The target was a DUF1795 domain-containing protein from Acinetobacter, or possibly one domain of it. Its site comprised several strands, part of a helix and the neighbouring loops, and the binder was a helical miniprotein of 94 residues.

Target sequence: MKKYELEISYPHQEEDEAEQLGSLSAEEILSTFKSINWQQLRILQLQMQAAITTFTVTDSDTEQSIQITLNELAPSGQLEFRLESDIEVEAQHKILGLFSLKNKDYVSFRSLTMSQVQQYLMTFLNEDLDSLKTQYQSGHSVSPISAASKA

Starting binder: SALAEAERAFREEFAAAVRELQEVGFGGYSFEDAQDALYVLGRPRADATPSPKRAEFRALAEEAFGITPEQRELLREHWRRFWERVQPYVEAVQ

Predicted starting complex, target first:
């Protein structure tokens, strides 16, 4: 049975204690993600100068991770997420005069809705990294790592 | 509402901070790249026990952006200024 490690970090300065939720199945991880009151956490992030909420899933076999974060900069009443990862893609060539120091490129997405972020989470939990890489390389989402290559 | 107003101020002041950052050391960065750098790397380490994975992802971001020590200081300074500007709006939500 495929297992993942889950870590959740909350923005509370006094420690809502980052939880190492241990070895979980894909279904347990998705259920946990859905159970979080993201609207309440968004308000908390606005009120505090703390670390952002992070939801980090590590594949126990490959040791690759995705990290989902909540973007409190989203328009009022809307949930917006970022997804970062250590899933490496072919590095982009240096671009003269803009940012010549990109050494590596990683799958990442921004401006994800709740539905979109759940779909990408499920894709990772289905071990379909090729789909994640293809979506990233096609430019359907923008990240700081790939912003210069956007058409 | 006070919440909606705080959310709007948050976005507007953050964008202003990004533009200031572009003028003083991030001029070679697009607005979006500077915004992401500030958002990801500018936050103070406010919690006493930061997540190891969060620290790892911050290191990956610094590597990807090629952040110099001077640029890291600029990100932290501009985050602090941004936060000070939004404080009145944040307090109104309570």
């Amino acid at each position: 049975m495929k297992k993942y490690e889950l870590e959740i970090s909350y923005p509370h300065q006094e420690e809502d204690e980052a939880e190492q939720l241990g070895s979980l199945s894909a279904e347990e991880i998705l259920s946990t993600f859905k159970s979080i009151n993201w609207q309440q956490l968004r308000i908390l992030q606005l009120q505090m100068q703390a670390a952002i909420t992070t939801f980090t899933v590590t594949d126990s076999d490959t040791e690759q991770s995705i990290q989902i974060t909540l973007n409190e900069l989203a328009p009022s009443g809307q949930l917006e997420f970022r997804l970062e990862s250590d899933i490496e893609v072919e590095a982009q060539h240096k671009i003269l005069g803009l940012f010549s120091l990109k050494n590596k490129d990683y799958v990442s997405f921004r401006s994800l809705t709740m539905s979109q972020v759940q779909q990408y989470l499920m894709t990772f939990l289905n071990e379909d990294l090729d789909s994640l890489k293809t979506q990233y390389q096609s430019g359907h989402s923008v990240s700081p790592i790939s912003a210069a290559s956007k058409a | 509402s006070a919440l909606a107003e705080a959310e709007r101020a948050f976005r507007e002041e953050f964008a202003a901070a990004v533009r200031e950052l572009q003028e003083v050391g991030f001029g070679g960065y697009s607005f979006e790249d500077a915004q992401d750098a500030l958002y990801v790397l500018g936050r103070p380490r406010a919690d006493a026990t930061p997540s190891p994975k969060r620290a790892e992802f911050r290191a990956l971001a610094e590597e990807a952006f090629g952040i110099t020590p001077e640029q890291r200081e600029l990100l932290r300074e501009h985050w602090r200024r941004f936060w000070e500007r939004v404080q009145p709006y944040v307090e109104a939500v309570q």

Every structure and binding outcome described here was predicted by computation, and none was measured. Each trial applied replacements to the incumbent, the best design up to that point. Residues belong to the binder unless identified as the target's.

The F10→K variant was built from the starting design and was predicted to be the stronger binder. In helix 1, the phenylalanine had rested against target L46, E72 and L73. Lysine kept those contacts while adding a salt bridge to target E72 and hydrogen bonds to the backbone of target Q45, L46 and M48. Its methylene chain probably stood in for the ring, leaving the amino group to engage nearby oxygens. This variant became the incumbent.

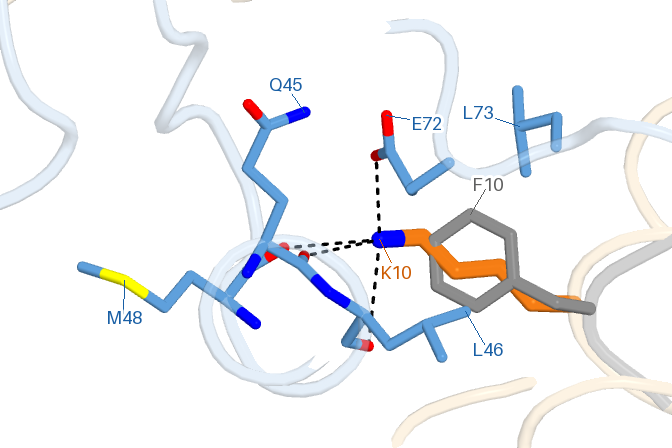
F10→K is shown with the old side chain gray, the new one orange, and target Q45, L46, M48, E72 and L73 blue. Here and below, any dashes link polar atoms that lie close in one sampled model; the text goes by what most predictions agree on, which may be fewer bonds.

In the F65→Q variant, predicted recognition of the target was essentially intact. Neither side chain at this helix 3 position made lasting contact with the target, which may explain why an amide could take the place of a ring. The incumbent was retained.

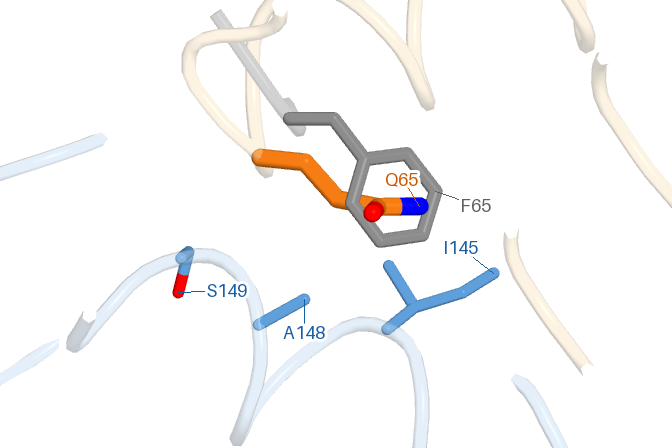
F65→Q is shown with target I145, A148 and S149.

The next trial evaluated E56→D/F57→W/F65→W, and the resulting binder was modelled as about as tight as the incumbent. Within helix 3, the shorter D56 no longer approached the like charge of target D86, and W65 found no stable partner. W57 covered the same patch as the phenylalanine had: target S65, I66, Q67, E84 and S85. The binder shifted, and S51 lost its hydrogen bond to target E7. The patch apparently accommodated a larger ring, but the set was not kept.

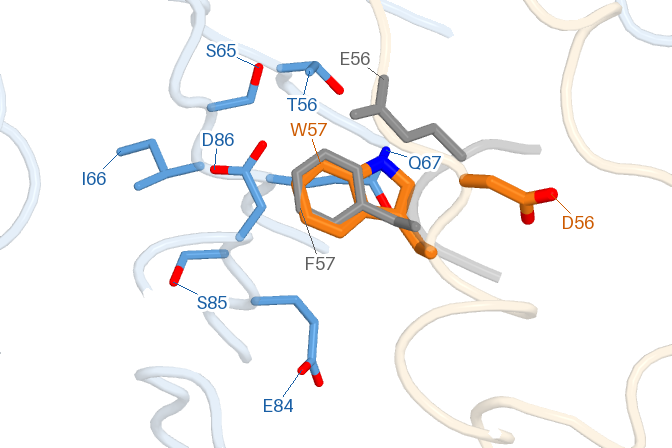
F57→W and E56→D are shown with target S65, I66, Q67, E84, S85 and D86.

With E7→K/D36→N/A64→L in place, the binder was expected to bind far worse. E7 in helix 1 had formed a salt bridge with target R42, whereas lysine set a positive charge beside it. D36 in helix 2 had paired with target R82 and R110, and asparagine kept only a hydrogen bond to the former and packing against the latter. Residue 64 merely grazed the target in either form. Lost charge complementarity was the likely cause, although the individual costs could not be separated. The variant was discarded.

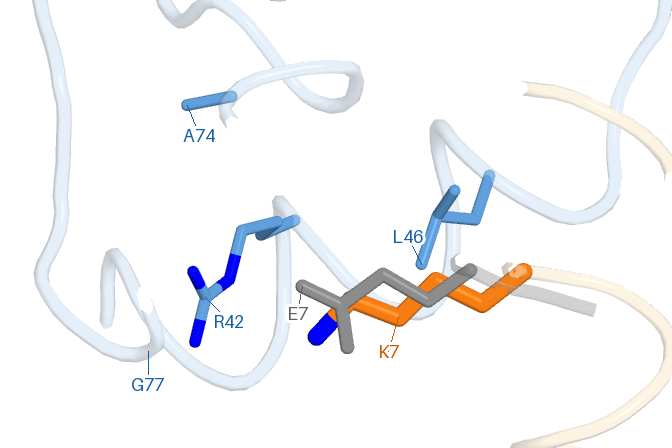
E7→K is shown with target R42, L46, A74 and G77.

Relative to the incumbent, Y39→L left the predicted interaction neither clearly stronger nor weaker. The helix 2 tyrosine had lain against target I52, N71, L73 and R82 and hydrogen-bonded to the backbone of target L70. Leucine scarcely reached that surface, so the contacts did not explain the tolerance. The tyrosine stayed.

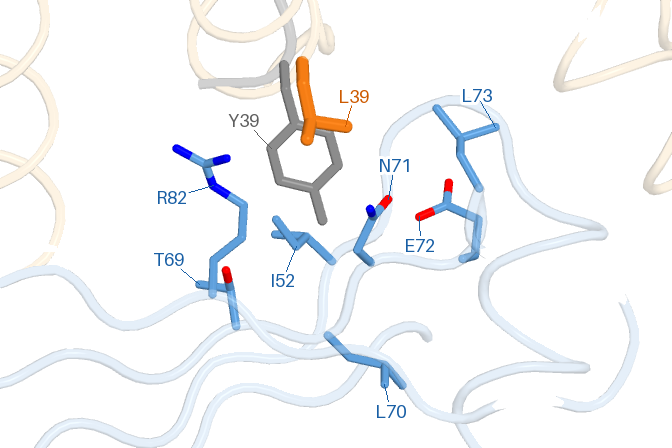
Y39→L is shown with target I52, L70, N71, L73 and R82.

The E56→I replacement spared the computed affinity. It removed a helix 3 carboxylate from the vicinity of target D86, but isoleucine made no persistent contact of its own. Any repulsion between the two acids was probably mild, and the incumbent stood.

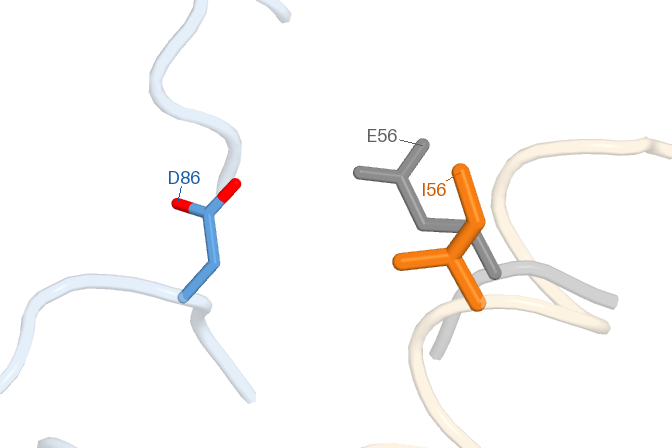
E56→I is shown with target D86.

Built from the same incumbent, the K53→H variant was predicted to be about equally strong. In helix 3, histidine preserved the lysine's contact with target T56 but not its hydrogen bond to target S65. That bond either contributed little or was offset, since R54 now touched target I52. The replacement was not adopted.

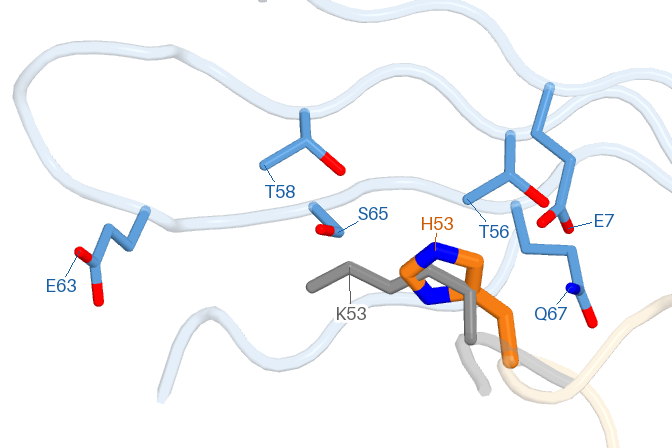
K53→H is shown with target T56, T58, S65 and Q67.

In the Y39→R/L60→R/E63→R variant, modelled recognition was poorer. R39 gave up the tyrosine's packing and hydrogen bond and brought a like charge close to target R82. In helix 3, R60 still lay against target D86 and Y106, but R63 lost the glutamate's salt bridge to target K104. Because leucine had been tolerated at position 39, positive charge near basic target residues seemed a likelier cause than loss of the ring, though no replacement was isolated. The incumbent remained.

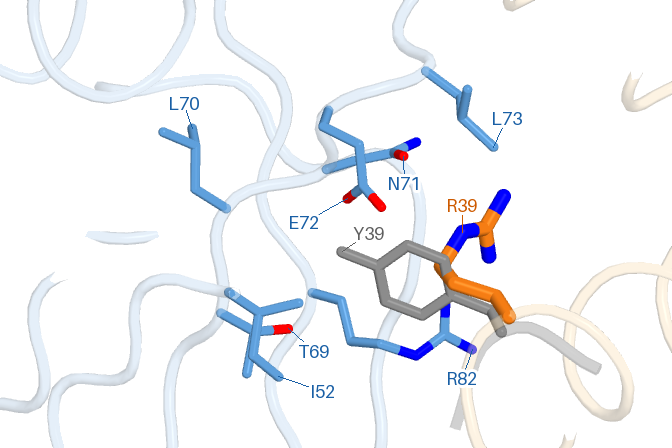
Y39→R is shown with target I52, L70, N71, L73 and R82.

Evaluation of K10→I/R11→G/R43→Y gave a binder predicted to be looser than the incumbent. I10 touched only target L46, without the lysine's salt bridge or backbone hydrogen bonds, and G11 largely lost contact with target P75. In the loop after helix 2, Y43 hydrogen-bonded to the backbone of target A50, A51 and I52 but could not reproduce the arginine's salt bridge to target E72. The binder also moved on the site. Depriving target E72 of both cationic partners plausibly mattered, and glycine may have weakened helix 1. The set was dropped.

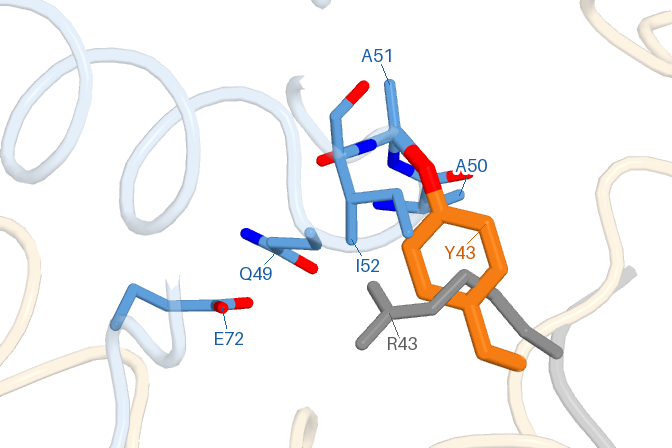
R43→Y is shown with target Q49, A50, A51, I52 and E72.

With E7→M/Y29→F/D36→P in place, binding was computed to be far worse. M7 still touched target L46 and P36 touched target R82, but the salt bridges to target R42, R82 and R110 were gone. Loop residue 29 had no regular contact before or after. Proline may also have distorted helix 2, where Y39 lost its hydrogen bond to target L70. This second large setback after removal of E7 and D36 suggested that one or both acids were important, and the incumbent kept them.

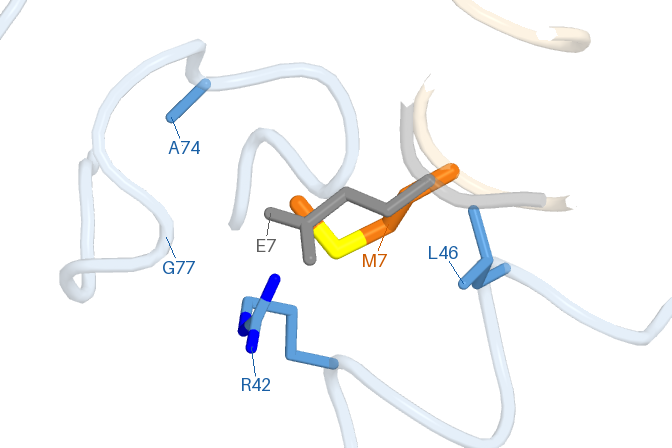
E7→M is shown with target R42, L46, A74 and G77.

Compared with the incumbent, E32→V made little difference to the modelled interaction. Both glutamate and valine leaned on target R110 from helix 2, so this contact apparently did not require a charge. The replacement was not carried forward.

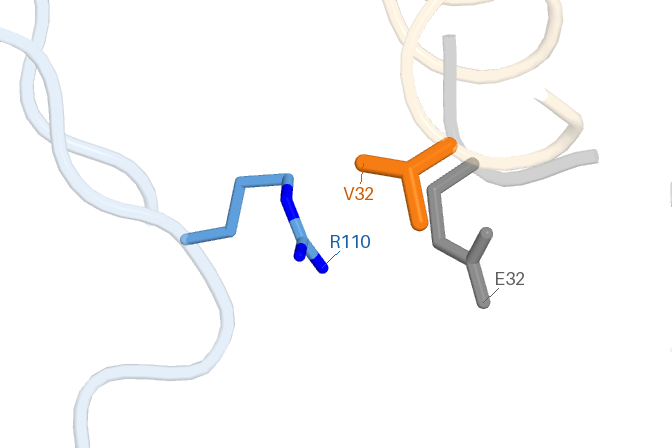
E32→V is shown with target R110.

The A37→L/F65→N/H78→F replacements boosted predicted affinity. These positions, in helices 2, 3 and 4 respectively, had no sustained contact with the target before or after. The only gain was a hydrogen bond from the E32 backbone to target R110. The more hydrophobic L37 and F78 might have adjusted the binder's own packing, but the contacts neither established this nor singled out any replacement. The variant became the incumbent, with K10 retained.

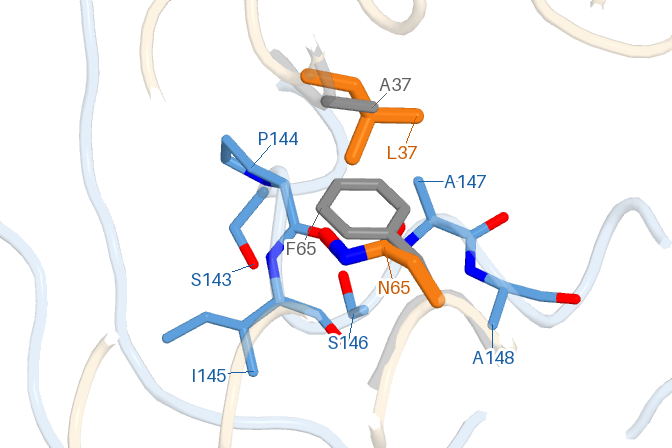
F65→N and A37→L are shown with target residues S143 to A148.

The V24→T/A59→E/R85→K variant, built from this new incumbent, was predicted to be the weaker binder. None of these positions, in helices 1, 3 and 4, engaged the target steadily in either form. Nevertheless, K10 lost its packing against target E72, and target R110 lost both its hydrogen bond to the E32 backbone and its salt bridge with D33. The effect was presumably indirect, and the variant was set aside.

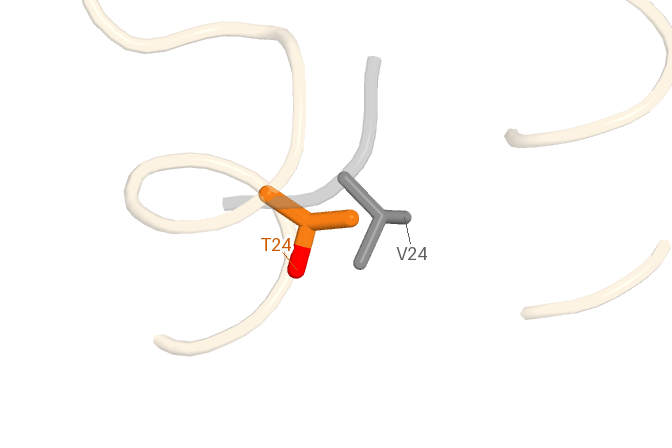
V24→T is shown, with no target residue close enough to be drawn.

In the A59→E/R85→K/Y89→L variant, computed recognition was poorer. Like the other two positions, residue 89 in helix 4 had no lasting target partner before or after. Yet K10 lost its packing and salt bridge with target E72, along with its hydrogen bond to target Q45. The A59→E/R85→K pair shared with the preceding trial came under suspicion, although neither replacement was tested alone. The incumbent was unchanged.

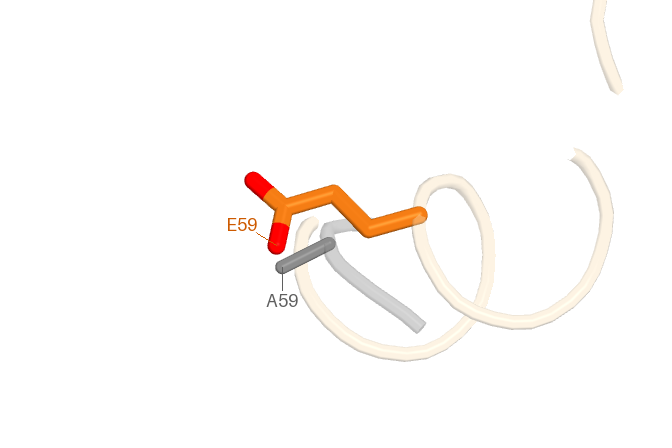
A59→E is shown, with no target residue near enough to appear.

When D33→F was evaluated, the binder was predicted to be about as tight as the incumbent. This helix 2 position exchanged a salt bridge with target R110 for packing against target P144 and A148. The nonpolar contact may have compensated for the lost ion pair, and the aspartate was kept.

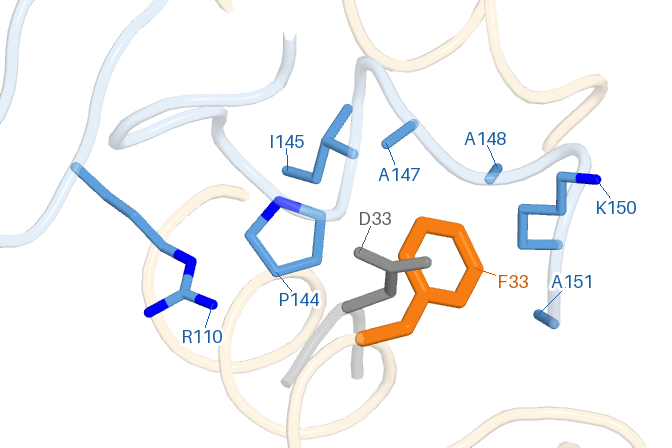
D33→F is shown with target R110, P144, I145 and A148.

The best design overall carried F10→K/A37→L/F65→N/H78→F. It was predicted to bind far better than the starting design, and its interface was modelled with confidence.

Final binder: SALAEAERAKREEFAAAVRELQEVGFGGYSFEDAQDLLYVLGRPRADATPSPKRAEFRALAEEANGITPEQRELLREFWRRFWERVQPYVEAVQ

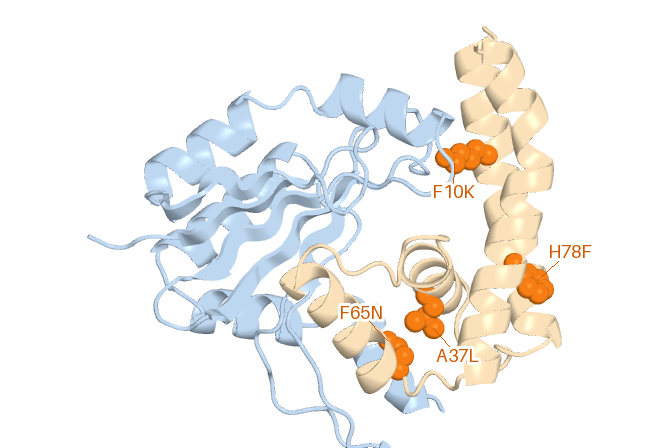
The final complex is shown with the target pale blue, the binder pale orange and the side chains that differ from the start as orange spheres.

Taken together, the predictions favored a binder that complemented the target's charges: acids at positions 7 and 36 facing target R42, R82 and R110, and bases at 10 and 43 facing target E72. Lysine at 10, which combined packing, an ion pair and backbone hydrogen bonds, was the only replacement to help on its own, while the evidence for the other three positions came from combined changes. Around these charges, an aromatic ring at 57 covered the target's strands, and L3, F14, L60, W83 and V90 supplied further packing, though none was tested singly. Single replacements at 32, 33, 39, 53, 56 and 65 were tolerated without gain.

The predictions disfavored removing E7 and D36 together, leaving target E72 without its partners, and adding arginines near target R82 and K104. Positions without direct contacts also counted: L37, N65 and F78 were favored as a group, whereas both combinations containing E59 and K85 lowered the predicted affinity.